# A nanobody against a bacterial DNA repair methyltransferase

The surface covered by this nanobody was a largely hydrophobic stretch of helix, flanked by loops and the edge of a short strand. It belonged to a bacterial methylated-DNA--[protein]-cysteine S-methyltransferase.

Target sequence: MNQKIFQIPNFHFYFRILFNQDKLYELTFSEKKSVLIDRQLSLKIINNTRSKFGKEVKNQLSAYFNQKLTSFDIKTHYEGSEFSKKVFNEISAIPYGKTLSYKALAEKIKEPKSARAVGRASGSNKVPIIIPCHRVVGSKGELVGYSGGGGLLFKSYLQLLEKK

Starting nanobody: QVQLQESGGGLVQPGGSLRLSCSASGSTSSISFMGWYRQALGKQRELVANIASGGRALYIDSVKGRFTISRDNAKNMVYLQMNSLKPEDTAVYFCNALSLSGGGFFDAPGYWGQGTQVTVSS

Predicted structure:
Amino acid sequence: MNQKIFQIPNFHFYFRILFNQDKLYELTFSEKKSVLIDRQLSLKIINNTRSKFGKEVKNQLSAYFNQKLTSFDIKTHYEGSEFSKKVFNEISAIPYGKTLSYKALAEKIKEPKSARAVGRASGSNKVPIIIPCHRVVGSKGELVGYSGGGGLLFKSYLQLLEKK
Amino acid sequence: QVQLQESGGGLVQPGGSLRLSCSASGSTSSISFMGWYRQALGKQRELVANIASGGRALYIDSVKGRFTISRDNAKNMVYLQMNSLKPEDTAVYFCNALSLSGGGFFDAPGYWGQGTQVTVSS
């Protein structure tokens, strides 16, 4: 398993990606590089800054934050329930600059009574931004599912970024 | 951890201006985003403006061109300059700060101030 830690130009965040030759497993971020380095010690992970796949992930993220990319072309890996896999597939289909409610998403996966479970599955997303869970909102278009946390501020930033 | 204190609210006539300030104290070195939310009576809290640690600012459409968010990292301050105020801008305004950490959106700690009242009335 490979990792890469990097910054995007004009941003003060560090990103960490966990990947094999052709699939992205995790995307995490922090203001502090040390937080991301400590995660290295939990698994046998190789620092690989020369991987073509890792460079491509960095390049697409940079293009996204510079408003030059509207759709990611990156294969992701998921381990878990078939329900969550359906949720992530439908989230990935939400177009750039558009949003979908948790209720509407539940209807699209033919589980119309499962909006709360959809919310929990959305929150388990290991590759945020690339699987665009920030495009899922409450039924009135409000930012919900992140109550009390600062995550609403970043989610709202990404939504505004996509509106240009 | 992080404490936020708003100031600068008040009563103003339509077309007037106010400048809100938010002072951050405590463990402020890890703050990635700061922003302003507002809550009108009987309504849900809504985002107004958001500014990243690098200075990139974004606004909701209803305040674009009228409001300006700015950040002074050396003083741990964020400001909201509100011009051309309208009665519909009447609300309690809350400062918010986000400290990103390796858990993505859902695990990141967020901090809120107590709010400052803005009233736009003739």

All structures and binding effects described here were computed, and none was measured. Residues are numbered sequentially along each chain, without an antibody numbering scheme. Every change was made in the nanobody, and each candidate was compared with the reference, the best design up to that point.

## CDR2 and the target's F11 loop

We began with R56F in CDR2, and predicted affinity was higher. The arginine had made a hydrogen bond to the target's Q67, whereas the phenylalanine packed against the target's F11. The nanobody's A108 also gained contact with target G150. An aromatic neighbor plausibly offered more than a polar bond that had to compete with water. This candidate became the reference.

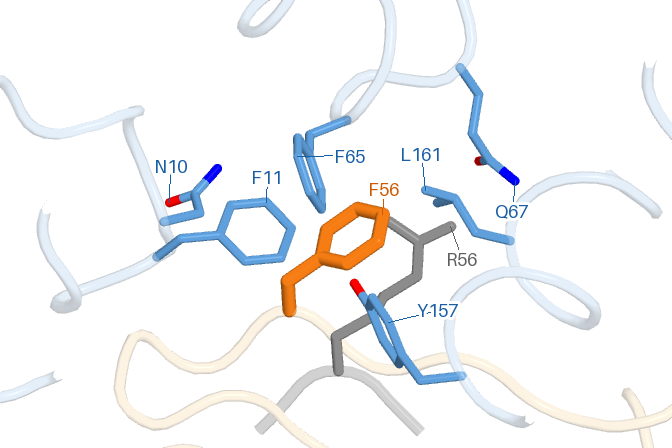
R56F near target F11 and Q67, with the old side chain in gray, the new one in orange and the target's residues in blue. The close-ups each come from a single predicted structure, whose polar contacts are dashed; the description keeps to bonds found in a majority of the models.

## The hydrophobic center and its borders

S32T/L58A/F106L, one change in each CDR, was predicted to bind far worse. No reliable pose emerged, so only the old contacts could guide us. S32 had hydrogen-bonded to target E31, L58 had covered target Y157, L160 and L161, and F106 had rested on target G123 and C133. Alanine may have left that helical patch uncovered, but the changes were not separated.

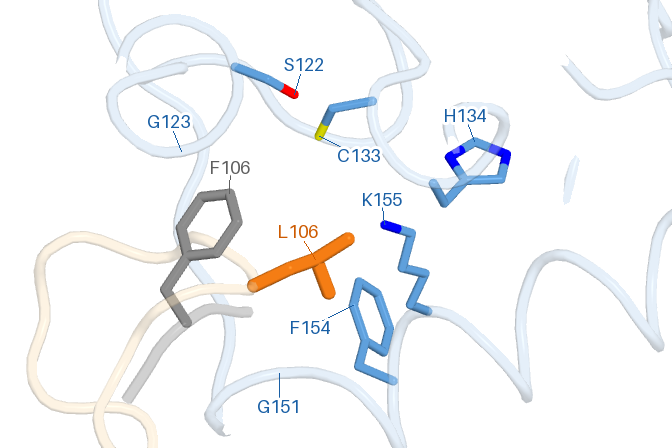
F106L, with target G123, C133 and nearby residues.

Next came F33Y in CDR1 with N96F/L100N in CDR3, a combination predicted to be severely damaging. Again the complex could not be modelled with confidence. In the reference, F33 had touched target F13, F154 and Y157, N96 had met target L153, and L100 had sat against target F13, F29 and F154. Polar groups among those rings could be costly to bury, and the larger residue at 96 might also have crowded the helix.

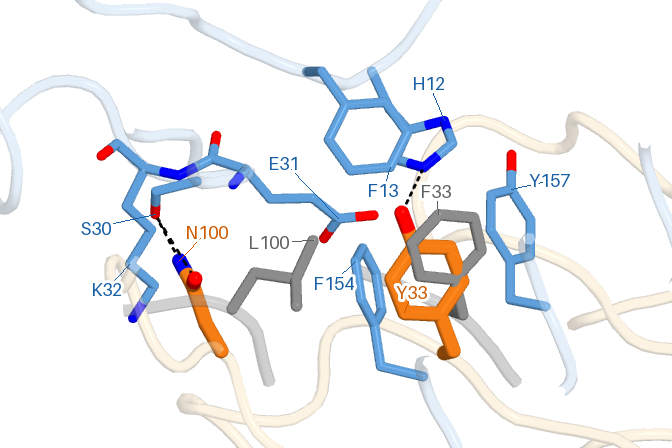
F33Y and L100N, with target F13, E31, F154 and Y157.

With P109N/G110N, near the end of CDR3, predicted affinity was much lower and the pose was uncertain. P109 had only grazed target G150, and G110 had lain loosely beside target G149, G150 and L153. Such light contacts did not explain the loss. Glycine permits unusual backbone angles, so the loop's shape may have suffered.

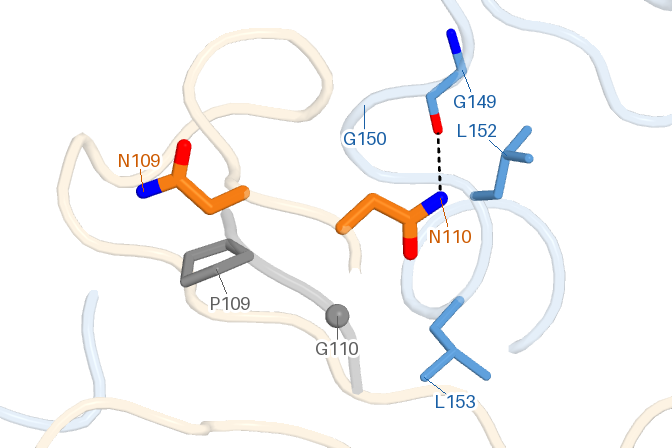
P109N and G110N beside target G149, G150 and L153.

## CDR3 along the target's strand and helices

F106Y was predicted to be tolerated, leaving binding about level. The phenylalanine had packed on target G123 and C133, with a backbone hydrogen bond to target S147, and the tyrosine kept only the G123 contact. Elsewhere, the nanobody's F56 reached target Q67 while its F105 lost target K155. The added hydroxyl brought no evident benefit, and the reference stayed.

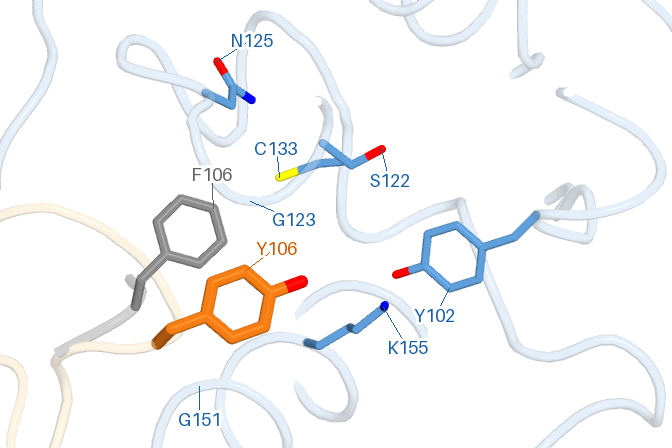
F106Y, with target S122, G123, N125 and C133.

L100K, on its own, was predicted to destabilize the complex greatly, and it gave no trustworthy pose. The leucine had nestled against target F13, F29 and F154 while its backbone bonded to target S30. The likely problem was a charge placed among hydrophobic rings, where it would give up water for little in return.

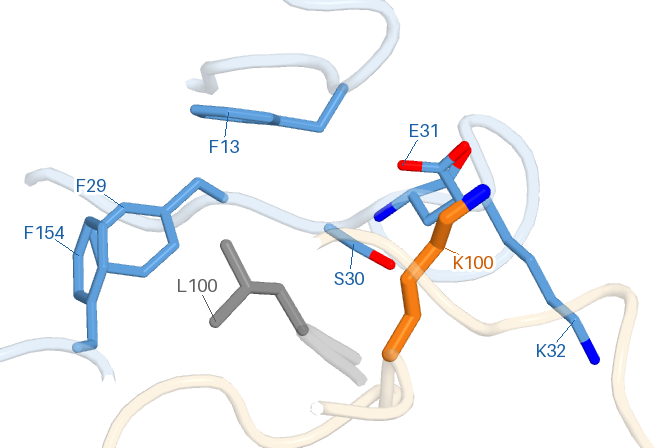
L100K laid onto the earlier design's pose, with target F13, F29, S30 and F154.

The pair G104S/G110L was predicted to diminish binding sharply, again without a dependable structure. G104 had been only lightly in touch with target F29, and G110 with the start of the helix around target G150. Both candidates that replaced G110 fared badly, which suggested a need for flexibility or close clearance there, although each carried a second change.

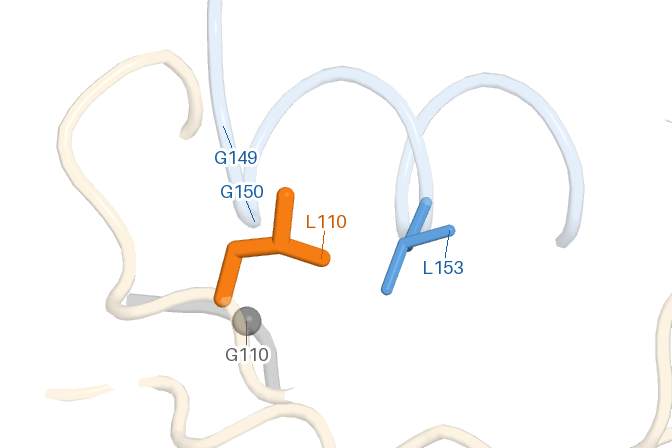
G110L next to target G149, G150 and L153.

## The pocket under CDR3 and the helix beside it

F56K/F105I, in CDR2 and CDR3, was predicted to bind much worse. The lysine gave up the packing on target F11 and merely brushed target F65, Q67, Y157 and L161. F105 had filled a pocket lined by target F29, P128, C133, H134, F154, K155 and L158, whereas isoleucine reached only P128 and Y146. The nanobody's A108 also lost its hold on target G150. Either missing ring could have accounted for the drop.

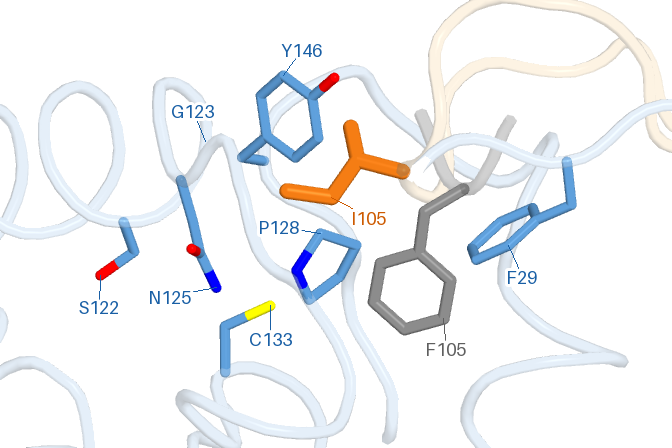
F105I, with target F29, P128, C133 and Y146.

For N50L/A108L, also in CDR2 and CDR3, predicted affinity was lower. Leucine at 50 extended the asparagine's contact with target Y157 to L153 and S156. Leucine at 108 kept the backbone hydrogen bond to target G150 but lost the packing there, and the nanobody's A52 and F56 both left target F11. The added bulk may have shifted the nanobody, trading established contacts for new ones.

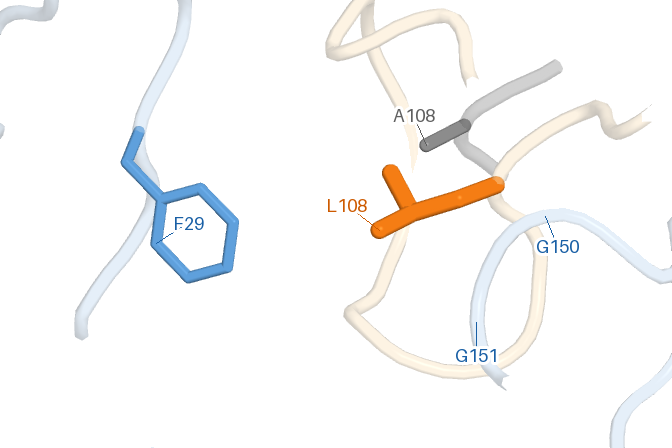
A108L, with target F29, G150 and G151.

F33L/L58K, in CDR1 and CDR2, was predicted to be highly damaging and yielded no credible pose. Both original residues had bordered target Y157, with F33 also on target F13 and F154, and L58 on target L160 and L161. A smaller side chain at one site and a charge at the other probably suited this greasy surface poorly, though their shares were unknown.

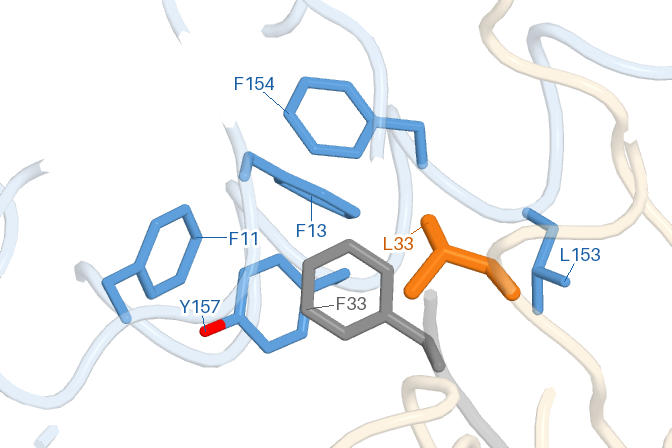
F33L, with target F11, F13, F154 and Y157.

F105W/P109A, both in CDR3, was predicted to boost binding. Tryptophan occupied much the same pocket as phenylalanine, adding target Y146 and losing C133, while alanine, like proline, hardly met target G150. In CDR2, S53 gained target H12, and F56 gained target N66 and Q67. The larger ring may have filled the pocket better, but removing proline could also have relaxed the loop. Both changes went into the new reference.

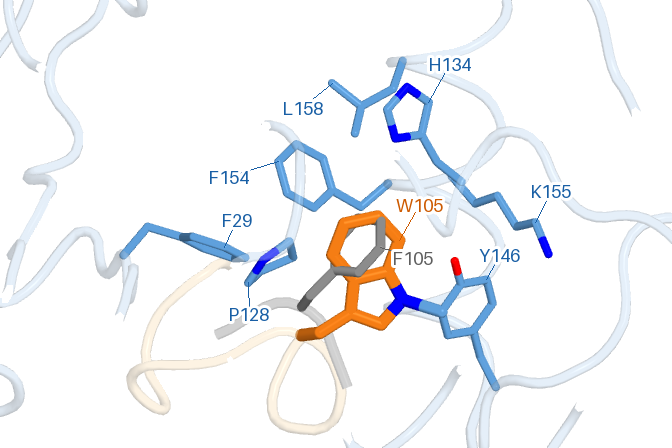
F105W, with target F29, P128, H134, Y146, F154, K155 and L158.

## The aromatic cluster and the strand edge

F33Q/F106Q, in CDR1 and CDR3, was predicted to weaken binding greatly. F33 had contacted target F11, F13, F154 and Y157, and glutamine retained only Y157. At 106, packing on target G123 gave way to a hydrogen bond with its backbone. The nanobody's A52 and F56 lost contacts too. New backbone bonds to target E31 evidently did not compensate, and the stripped aromatic cluster was the likelier cause.

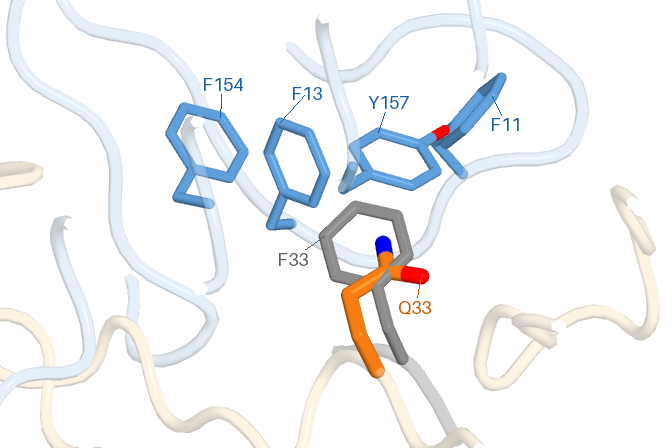
F33Q, with target F11, F13, F154 and Y157.

Within CDR3, L100F/S101L/A108S was predicted to be advantageous. F100 kept the leucine's partners, target F13, F29 and F154, and its backbone bonds to target S30 and E31. L101 still packed on target K32, while its backbone bond moved from S30 to E31. S108 retained the contact with target G150 and added hydrogen bonds to the backbones of G150 and G151. The nanobody's S32 also settled against target F13 and E31.

A ring among rings and a small polar residue at the start of a helix both made chemical sense, but no single change could take the credit. All three were carried forward in the reference.

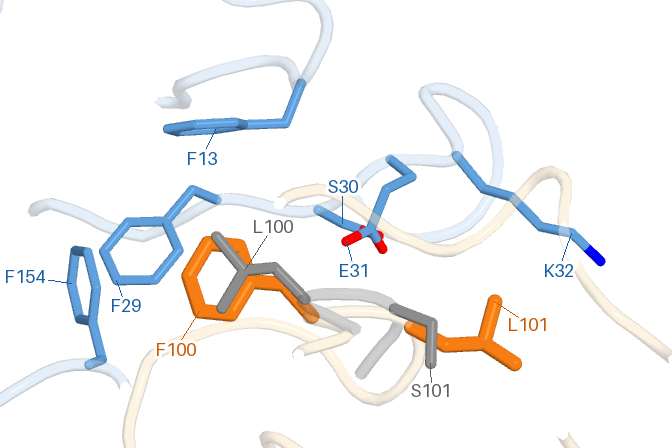
L100F and S101L, with target F13, F29, S30, E31, K32 and F154.

## The margins of the site

I31P in CDR1, together with G104F/F106L in CDR3, left predicted affinity about the same. Position 31 stayed at the fringe of target E31, and leucine at 106 still packed on target G123. G104 had made backbone bonds to target T28 and F29, which phenylalanine lost as it skimmed target G123 and N125. New hydrogen bonds, from the nanobody's G54 to target N10 and its S99 to target E31, may have offset this.

The reference was retained. Since F106L was tolerated here, it was probably not the main culprit in the earlier S32T/L58A/F106L candidate.

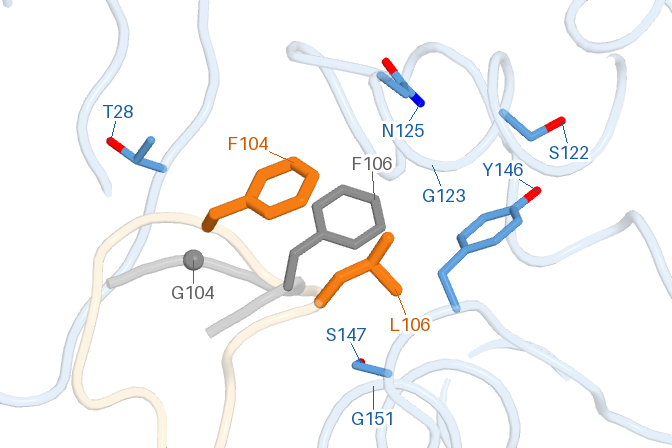
G104F and F106L, with target T28, G123, N125 and S147.

L58I in CDR2 was predicted to bind about as well as the reference. Isoleucine covered the same target residues, Y157, L160 and L161, and the nanobody's W105 picked up target Y146. The patch apparently accepted either aliphatic shape, and leucine was kept.

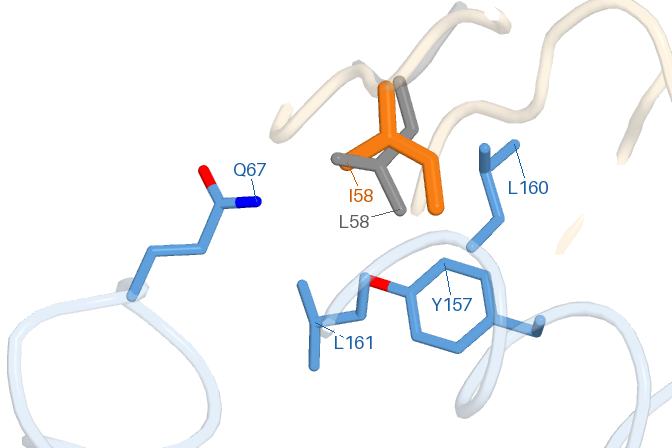
L58I, with target Y157, L160 and L161.

## The whole interface

The best design carried R56F/L100F/S101L/F105W/A108S/P109A. It was predicted to bind far better than the starting nanobody, with a confidently modelled interface.

Final nanobody: QVQLQESGGGLVQPGGSLRLSCSASGSTSSISFMGWYRQALGKQRELVANIASGGFALYIDSVKGRFTISRDNAKNMVYLQMNSLKPEDTAVYFCNALSFLGGGWFDSAGYWGQGTQVTVSS

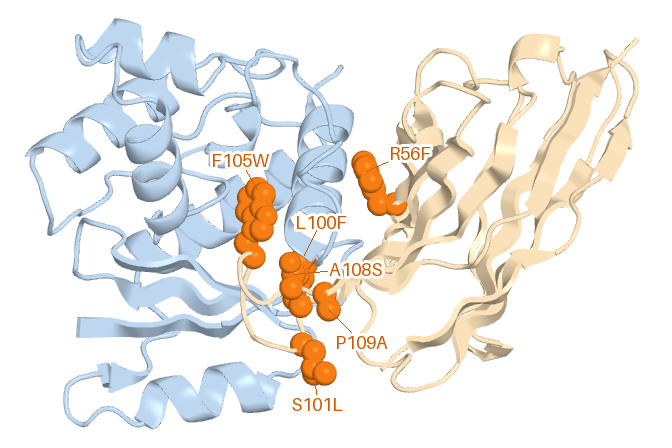
The final complex, with the target in pale blue, the nanobody in pale orange and the side chains that differ from the start as orange spheres.

Overall, the predictions favored hydrophobic coverage of the target's aromatic residues. On the nanobody, that meant phenylalanine at 33 and 100 around target F13 and F154, phenylalanine at 56 against target F11, and a large ring at 105 in the pocket by target P128 and H134. Leucine or isoleucine suited 58, over target Y157, L160 and L161. At the borders, the favored design had serine at 108 beside target G150 and G151, and CDR3 backbone bonds along target T28 to E31. Position 106 was more permissive, accepting tyrosine or leucine.

The clearest thing to avoid was a positive charge at 100. On weaker evidence, from combined changes, the predictions also argued against replacing F33 or G110, putting lysine at 56, shrinking or charging 58, shrinking 105, and adding bulk at 50 and 108 together.